Client: The target is an MmcQ/YjbR family DNA-binding protein from Bacteroidota.

Target sequence: MEVEEFREMVFSFPHVVENPHFDRQAFKAQGKRIFTTLHQKSGTANLKLSPEEQATFCAFEGNVIYPVANKWGQQGWTTFEIAEVPGELMLNALESAYNASLR

Starting nanobody: QVQLQESGGGLVQPGGSLRLSCTASESEPIIYVMGWYRQISGKERELVARIEYFLGKTDYSDSVKGRFTITRDNTKNTVYLQMNSLKRGDTAVYYCNAEIFQGGRRQDIWGQGTQVTVSS

Modelled complex:
Amino acid sequence: MEVEEFREMVFSFPHVVENPHFDRQAFKAQGKRIFTTLHQKSGTANLKLSPEEQATFCAFEGNVIYPVANKWGQQGWTTFEIAEVPGELMLNALESAYNASLR
Amino acid sequence: QVQLQESGGGLVQPGGSLRLSCTASESEPIIYVMGWYRQISGKERELVARIEYFLGKTDYSDSVKGRFTITRDNTKNTVYLQMNSLKRGDTAVYYCNAEIFQGGRRQDIWGQGTQVTVSS
């Protein structure tokens, strides 16, 4: 999918705001924690997942879903190659990250 | 527009079994979750079971765990709810639900509901 479609999916969740953060865009529900970031130049998104869910999504074929390096990955931050990930899978992952961010 | 077609409700004795099915119409929108909710008379609609379309992750309400099983047909937009060891407290209208993404929006689509009655 295209980066713009990813952005539309992110904004389909309640009260989402976007803020610049270094070389990325960060997204969160107003007053809550960041649940995803977008690196537009590389076409990648990072999502904050539970370690259990991270393992489930990283089992998807093609090496297009993988943990972020070091402690961030160990805490559940996971990189998605936007162009390679099916829309249904991306929405399942975004819903999981969004809901976790509300707690 | 996605439409949901339900079947399988009816009258059954306590301890009996029923199988509900729900088929989503083929459509342009992304269908990423399907599931079942129920409304017990005098109560609000509550989750029974849901299944993620792509990865098949399931969630159940505590009241049905171990008795109900949600599955999907990998070749169709169809989900089933196998209901075993039915109790009088399972009497409700059961609604199929699909979570879709269309036109930049996430939204819920609902079936018309099917009555399940557990009575001797």
């Amino acid at each position: 999918m295209e980066v713009e479609e990813f952005r539309e999916m992110v904004f389909s969740f309640p009260h989402v705001v976007e803020n610049p953060h270094f070389d990325r865009q960060a997204f969160k529900a107003q007053g809550k924690r960041i649940f995803t970031t977008l690196h537009q130049k590389s076409g990648t998104a990072n999502l904050k997942l539970s370690p259990e869910e991270q393992a489930t999504f990283c089992a998807f074929e093609g090496n297009v879903i993988y943990p972020v390096a070091n402690k961030w990955g160990q805490q559940g931050w996971t990189t998605f190659e936007i162009a390679e990930v099916p829309g249904e899978l991306m929405l399942n992952a975004l819903e999981s990250a969004y809901n976790a961010s509300l707690r | 527009q996605v439409q949901l077609q339900e079947s399988g409700g009816g009258l059954v004795q306590p301890g009996g079994s029923l199988r509900l099915s729900c088929t989503a119409s083929e459509s342009e929108p992304i269908i990423y979750v399907m599931g079942w909710y129920r409304q017990i008379s005098g109560k609000e609609r509550e989750l029974v079971a849901r299944i993620e379309y792509f990865l098949g992750k399931t969630d159940y309400s505590d009241s049905v765990k171990g008795r109900f099983t949600i599955t999907r047909d990998n070749t169709k937009n169809t989900v089933y709810l196998q209901m075993n060891s039915l109790k009088r407290g399972d009497t409700a209208v059961y609604y199929c639900n699909a979570e879709i993404f269309q036109g930049g929006r996430r939204q819920d689509i609902w079936g018309q509901g099917t009555q399940v009655t557990v009575s001797s």

Consultant: All the structures and binding effects we discuss are computed predictions rather than laboratory measurements.

Client: Numbering sequentially along each chain, the first trial puts aspartate in place of the nanobody's Glu52, which rests against target Asn92 from CDR2. What happens to binding?

Consultant: Predicted binding drops sharply, and no reliable pose emerges. Aspartate keeps the charge but is one carbon shorter, so reach may matter here.

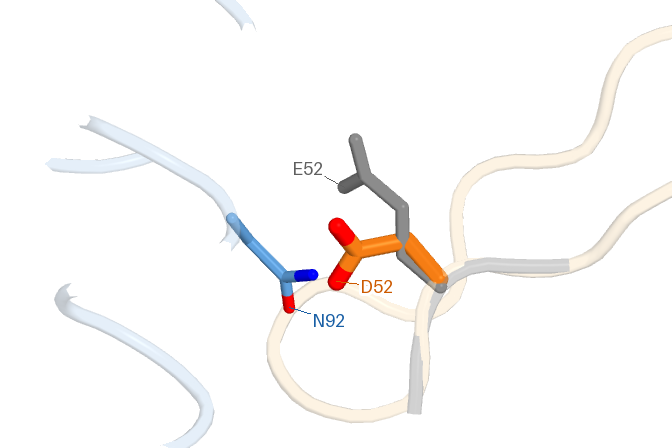
Aspartate at 52 overlaid on the parent pose by target Asn92, with the old side chain gray, the new orange and the target blue. In every panel, a dashed line is a polar contact in that particular model; a bond that most other predictions lack is treated as absent in the text.

Client: Binder Tyr32, in CDR1, touches target Glu88 and Leu91 and has a backbone hydrogen bond with target Asn92. Is tryptophan in its place predicted to strengthen or weaken binding?

Consultant: To weaken it greatly, leaving no dependable placement. The larger double ring probably crowds this target helix.

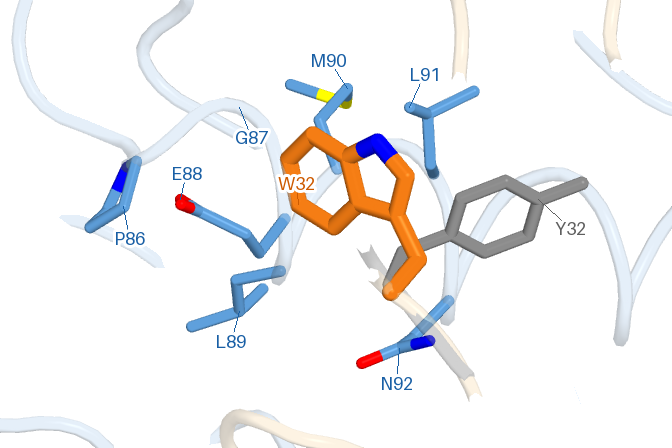
Tryptophan at 32 overlaid on the parent pose near target Glu88, Leu91 and Asn92.

Client: Binder Arg106, in CDR3, hydrogen-bonds to target Ser12 and lies against it, Phe13 and Leu91. Can methionine in its place out-bind the parent sequence?

Consultant: No, it is predicted to fall far short, with no trustworthy pose. Methionine offers a long chain for packing, but presumably misses arginine's charged, hydrogen-bonding tip.

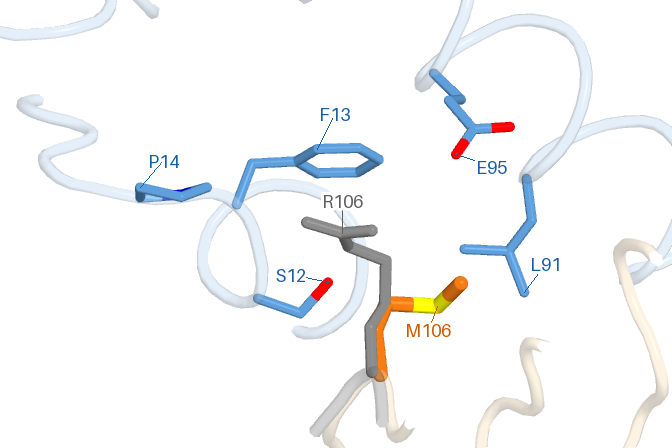
Methionine at 106 overlaid on the parent pose near target Ser12, Phe13 and Leu91.

Client: Rate glutamate in place of binder Gln107, a CDR3 residue without lasting target contact.

Consultant: Most likely neutral for predicted binding. Glutamate makes no consistent contact either, which may be why the charge matters little. We keep glutamine.

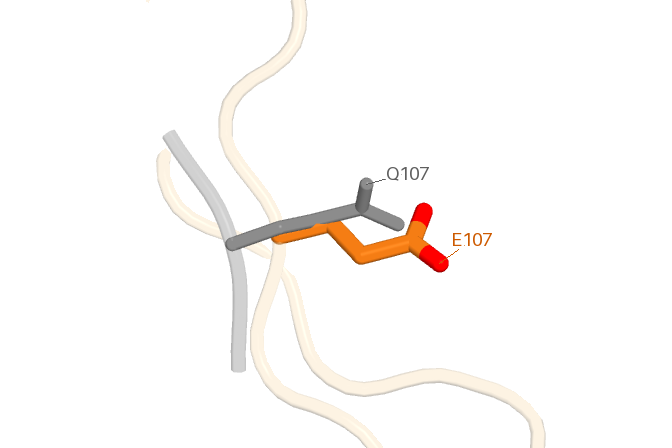
Glutamate at 107, with no target residue near enough to draw.

Client: Binder Phe54, in CDR2, sits against target Phe60, Pro86, Glu88 and Leu89. What happens with arginine in its place?

Consultant: Predicted binding falls steeply, and the pose becomes uncertain. Apart from Glu88, that target patch is nonpolar, so it probably accommodates a charge poorly.

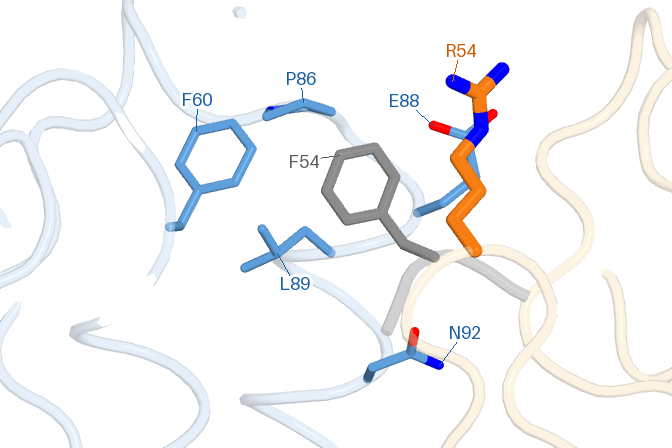
Arginine at 54 overlaid on the parent pose near target Phe60, Pro86 and Leu89.

Client: Would proline in place of that same Phe54 strengthen or weaken binding?

Consultant: It is predicted to weaken it severely, with no convincing pose. Proline is nonpolar, but it restricts the backbone and lacks an amide hydrogen, so it may distort the loop.

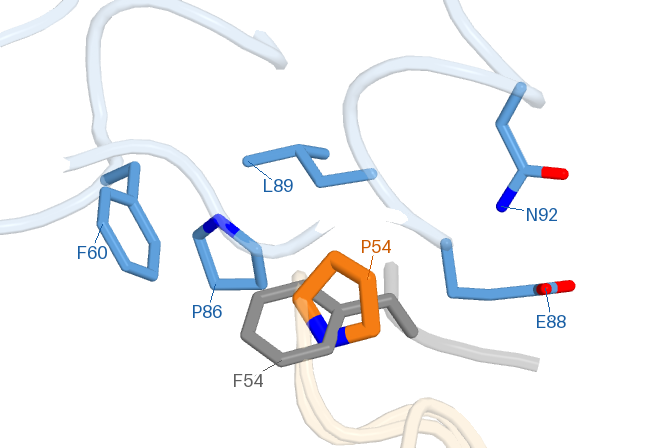
Proline at 54 with target Phe60, Pro86 and Leu89.

Client: Binder Ile30, in CDR1, touches target Gly87, Glu88 and Leu91. Can leucine in its place beat the parent sequence?

Consultant: Yes, predicted binding improves, and this becomes the parent sequence. Leucine touches the same three residues, so the contacts do not explain the gain.

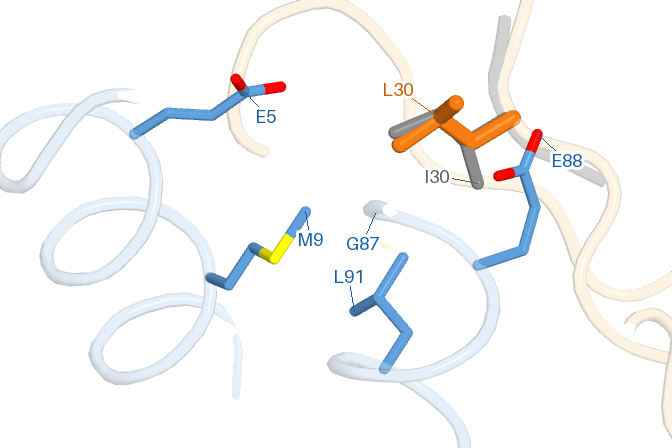
Leucine at 30 with target Gly87, Glu88 and Leu91.

Client: Rate histidine in place of binder Arg106, which meets target Ser12, Phe13 and Leu91.

Consultant: Very harmful, by prediction, and no pose is well supported. Histidine can hydrogen-bond, but it is shorter and mostly uncharged, suggesting that polarity alone is insufficient.

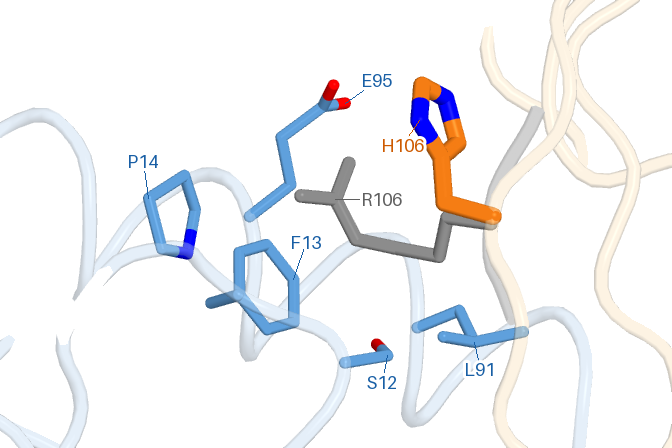
Histidine at 106 overlaid on the parent pose near target Ser12, Phe13 and Glu95.

Client: Binder Phe101, in CDR3, lies against target Glu8, Met9, Ser12 and Leu91. What happens with tyrosine in its place?

Consultant: Predicted binding stays put. Tyrosine loses target Glu8 but keeps the other three, probably because it has the same ring. Phenylalanine stays.

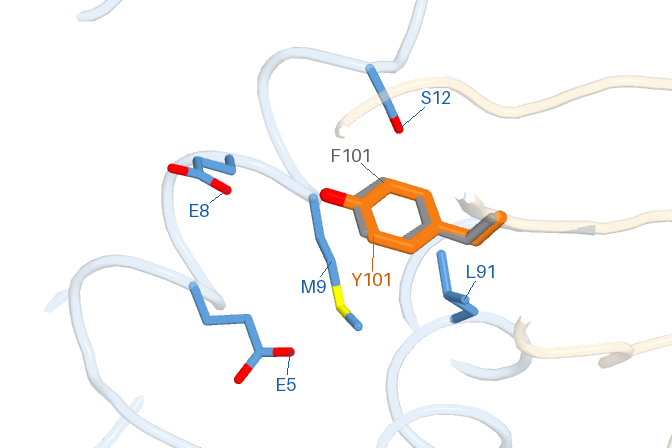
Tyrosine at 101 with target Glu8, Met9, Ser12 and Leu91.

Client: Is histidine in place of that Phe101 expected to strengthen or weaken binding?

Consultant: It is expected to weaken it greatly, and the binder has no clear placement. A smaller, more polar ring is probably a poor partner for target Met9 and Leu91.

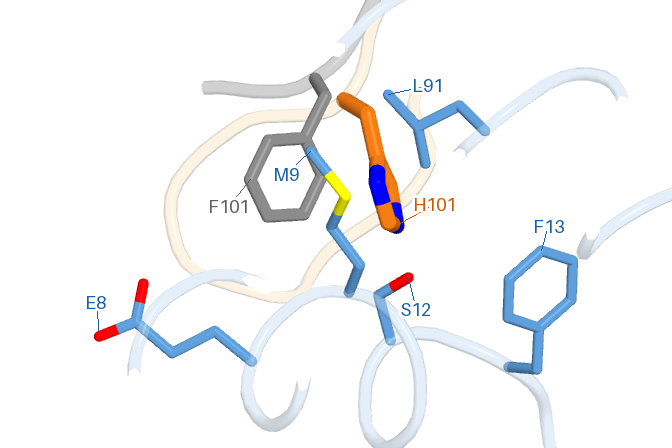
Histidine at 101 overlaid on the parent pose near target Met9, Ser12 and Leu91.

Client: Binder Glu99, in CDR3, sits near the like charge of target Glu95. Can arginine in its place out-bind the parent sequence?

Consultant: Yes, it is predicted to, and we carry it forward. Arg99 forms a salt bridge with target Glu95, and turning repulsion into attraction likely explains the gain. Binder Tyr32 also trades its backbone hydrogen bond with target Asn92 for a packing contact.

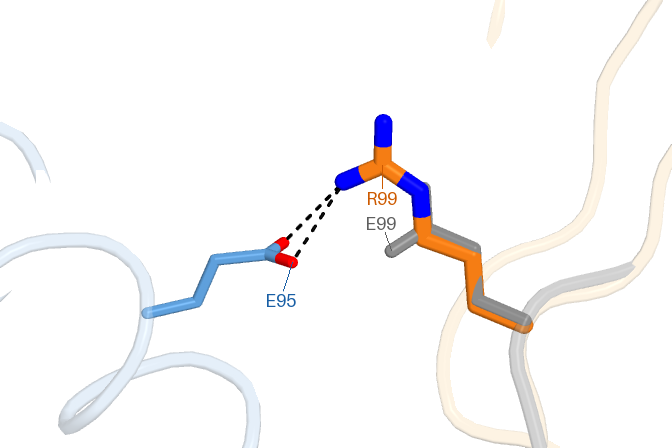
Arginine at 99 with target Glu95.

Client: Rate valine in place of binder Phe54, which still covers target Phe60, Pro86, Glu88 and Leu89.

Consultant: Most likely neutral for predicted binding, so we retain phenylalanine. Valine keeps only target Phe60 and Leu89, and binder Tyr32 stops packing against target Asn92. Nonpolar contact with that pair seems sufficient, provided the backbone is not constrained as with proline.

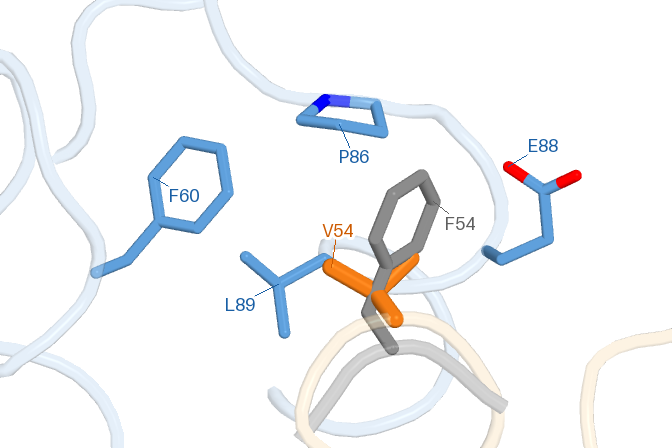
Valine at 54 with target Phe60 and Leu89.

Client: Binder Phe101 now touches target Glu8, Met9 and Leu91. What happens with tyrosine in its place in this parent sequence?

Consultant: Predicted binding hardly moves. Tyrosine packs against target Met9 and Leu91 and hydrogen-bonds to the Met9 backbone, but loses Glu8. The shared ring seems to matter most, and phenylalanine remains.

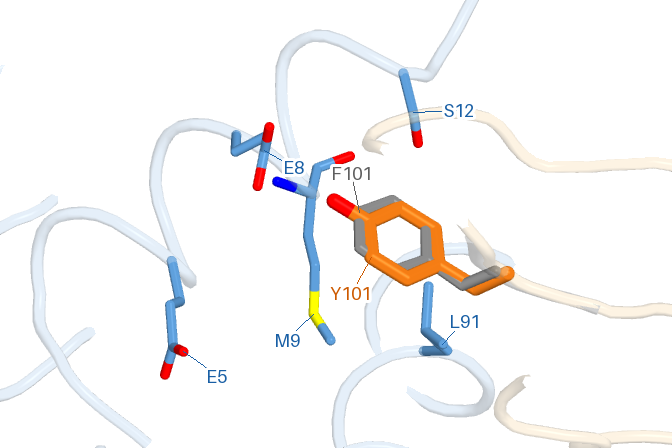
Tyrosine at 101 with target Glu8, Met9 and Leu91.

Client: Does isoleucine in place of binder Leu30, beside target Gly87, Glu88 and Leu91, strengthen or weaken binding?

Consultant: Neither; predicted binding stays about the same. Those contacts persist, while binder Tyr32 loses its packing with target Asn92. We keep leucine, though its earlier advantage may be modest or depend on the surrounding sequence.

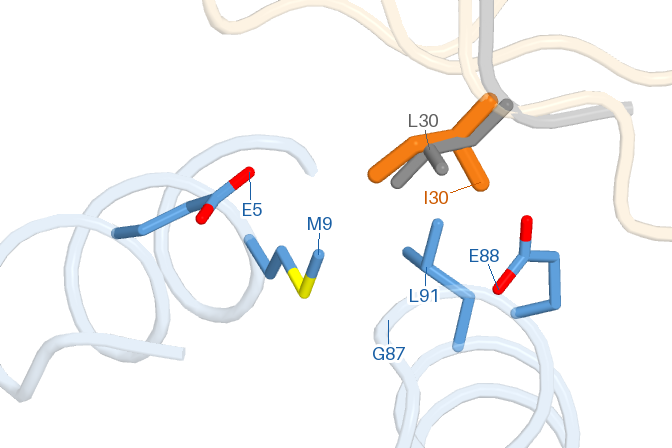
Isoleucine at 30 with target Gly87, Glu88 and Leu91.

Client: Can methionine in place of binder Phe101, against target Glu8, Met9 and Leu91, outdo the parent sequence?

Consultant: No, its predicted binding is far weaker. It touches target Met9, Ser12 and Leu91, so the contacts alone do not explain the drop. Taken with histidine and tyrosine, this suggests a need for a rigid, six-membered aromatic ring.

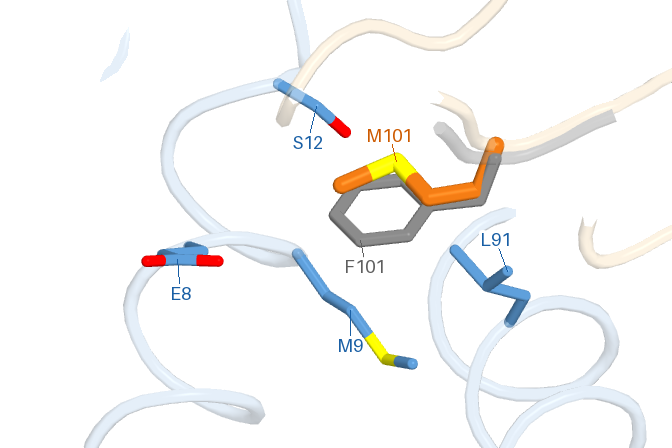
Methionine at 101 with target Met9, Ser12 and Leu91.

Client: Rate tyrosine in place of binder Glu52, the neighbor of target Asn92.

Consultant: Most likely neutral in the prediction, so glutamate stays. Tyrosine still touches target Asn92, which gains backbone hydrogen bonds with binder Tyr32 and Tyr53 but loses Tyr32's packing. Binder Phe54 swaps target Pro86 for Phe57, and binder Leu55 loses target Leu89. Given the aspartate result, length seems more important here than charge.

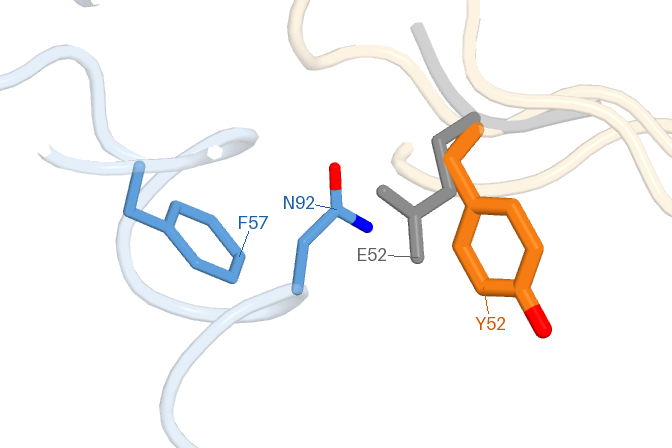
Tyrosine at 52 with target Phe57 and Asn92.

Client: Binder Leu55, in CDR2, touches target Thr56, Phe57 and Leu89. What happens with proline in its place?

Consultant: Predicted binding increases, and this becomes the parent sequence. Proline keeps target Thr56 and Phe57, while binder Tyr53 picks up target Pro86 and Leu89. Binder Phe54 loses target Pro86, and binder Tyr32 exchanges packing on target Asn92 for a backbone hydrogen bond. Proline here may hold the loop in a shape that seats Tyr53 better.

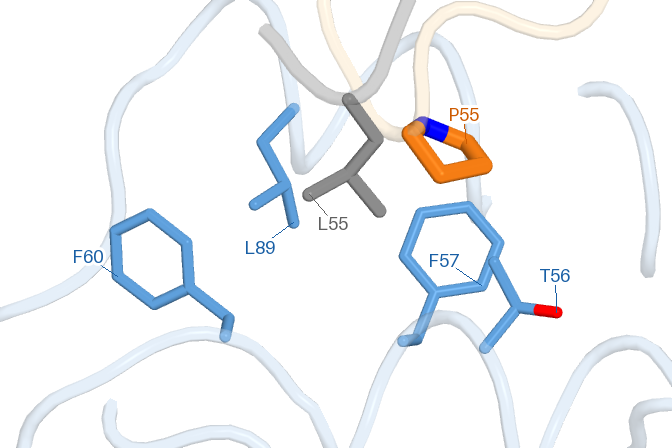
Proline at 55 with target Thr56, Phe57 and Leu89.

Client: Binder Arg106 now hydrogen-bonds to target Ser12's side chain and backbone, packs against target Ser12, Phe13 and Leu91, and forms a salt bridge with target Glu95. Does serine in its place strengthen or weaken binding?

Consultant: It is predicted to weaken it drastically, leaving no credible pose. Like methionine and histidine, serine presumably cannot supply arginine's combination of length, charge and hydrogen bonding.

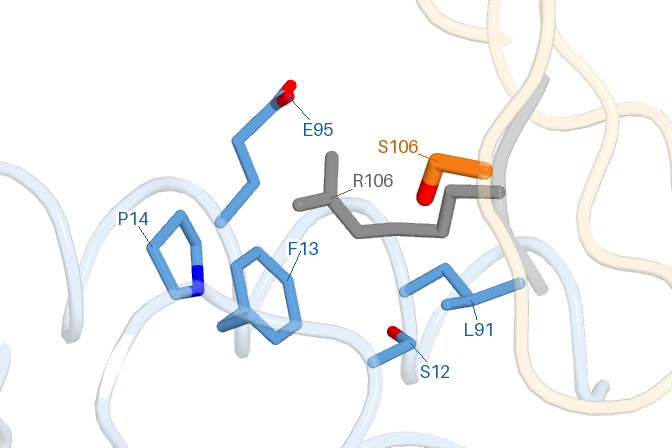
Serine at 106 overlaid on the parent pose near target Ser12, Leu91 and Glu95.

Client: Binder Tyr53, in CDR2, touches target Pro86, Glu88 and Leu89, with a backbone hydrogen bond to target Asn92. Can tryptophan in its place out-bind the parent sequence?

Consultant: No, it is predicted to fall short, so tyrosine stays. Tryptophan keeps only target Glu88. Binder Phe54 shifts from target Phe57 and Phe60 to Pro86, and binder Arg106 loses its salt bridge with target Glu95. The extra bulk probably displaces the loop.

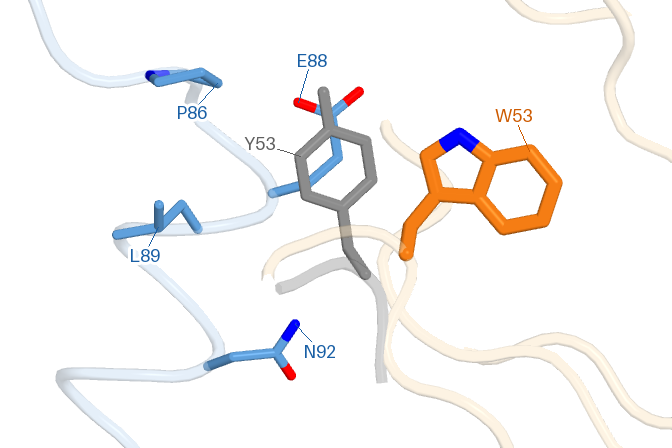
Tryptophan at 53 with target Pro86, Glu88, Leu89 and Asn92.

Client: Which design is best overall?

Consultant: The one with leucine in place of Ile30, arginine in place of Glu99 and proline in place of Leu55. It is predicted to bind far better than the starting nanobody, with a confidently modelled interface.

Final sequence: QVQLQESGGGLVQPGGSLRLSCTASESEPLIYVMGWYRQISGKERELVARIEYFPGKTDYSDSVKGRFTITRDNTKNTVYLQMNSLKRGDTAVYYCNARIFQGGRRQDIWGQGTQVTVSS

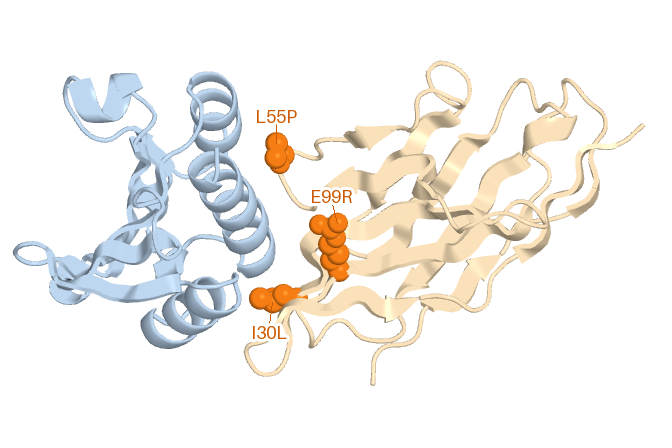
The final complex, with the target pale blue, the binder pale orange and the mutated side chains as orange spheres.

Client: What does this target want from a binder?

Consultant: The predictions favor wrapping the target helix that carries Glu88, Leu91, Asn92 and Glu95. In CDR3, they favor arginine at 99 and 106, both pairing with target Glu95, with 106 also bonding to target Ser12. Binder position 101 suits phenylalanine or tyrosine against target Met9 and Leu91.

In CDR1, they favor leucine or isoleucine at 30 and tyrosine at 32. In CDR2, they favor glutamate or tyrosine at 52 to reach target Asn92, tyrosine at 53, phenylalanine or valine at 54 against target Phe60 and Leu89, and proline at 55. Binder Lys57 forms a salt bridge with target Glu53, though no trial tests it.

They disfavor tryptophan at 32 or 53, aspartate at 52, arginine or proline at 54, glutamate at 99, histidine or methionine at 101, and every replacement tried for binder Arg106.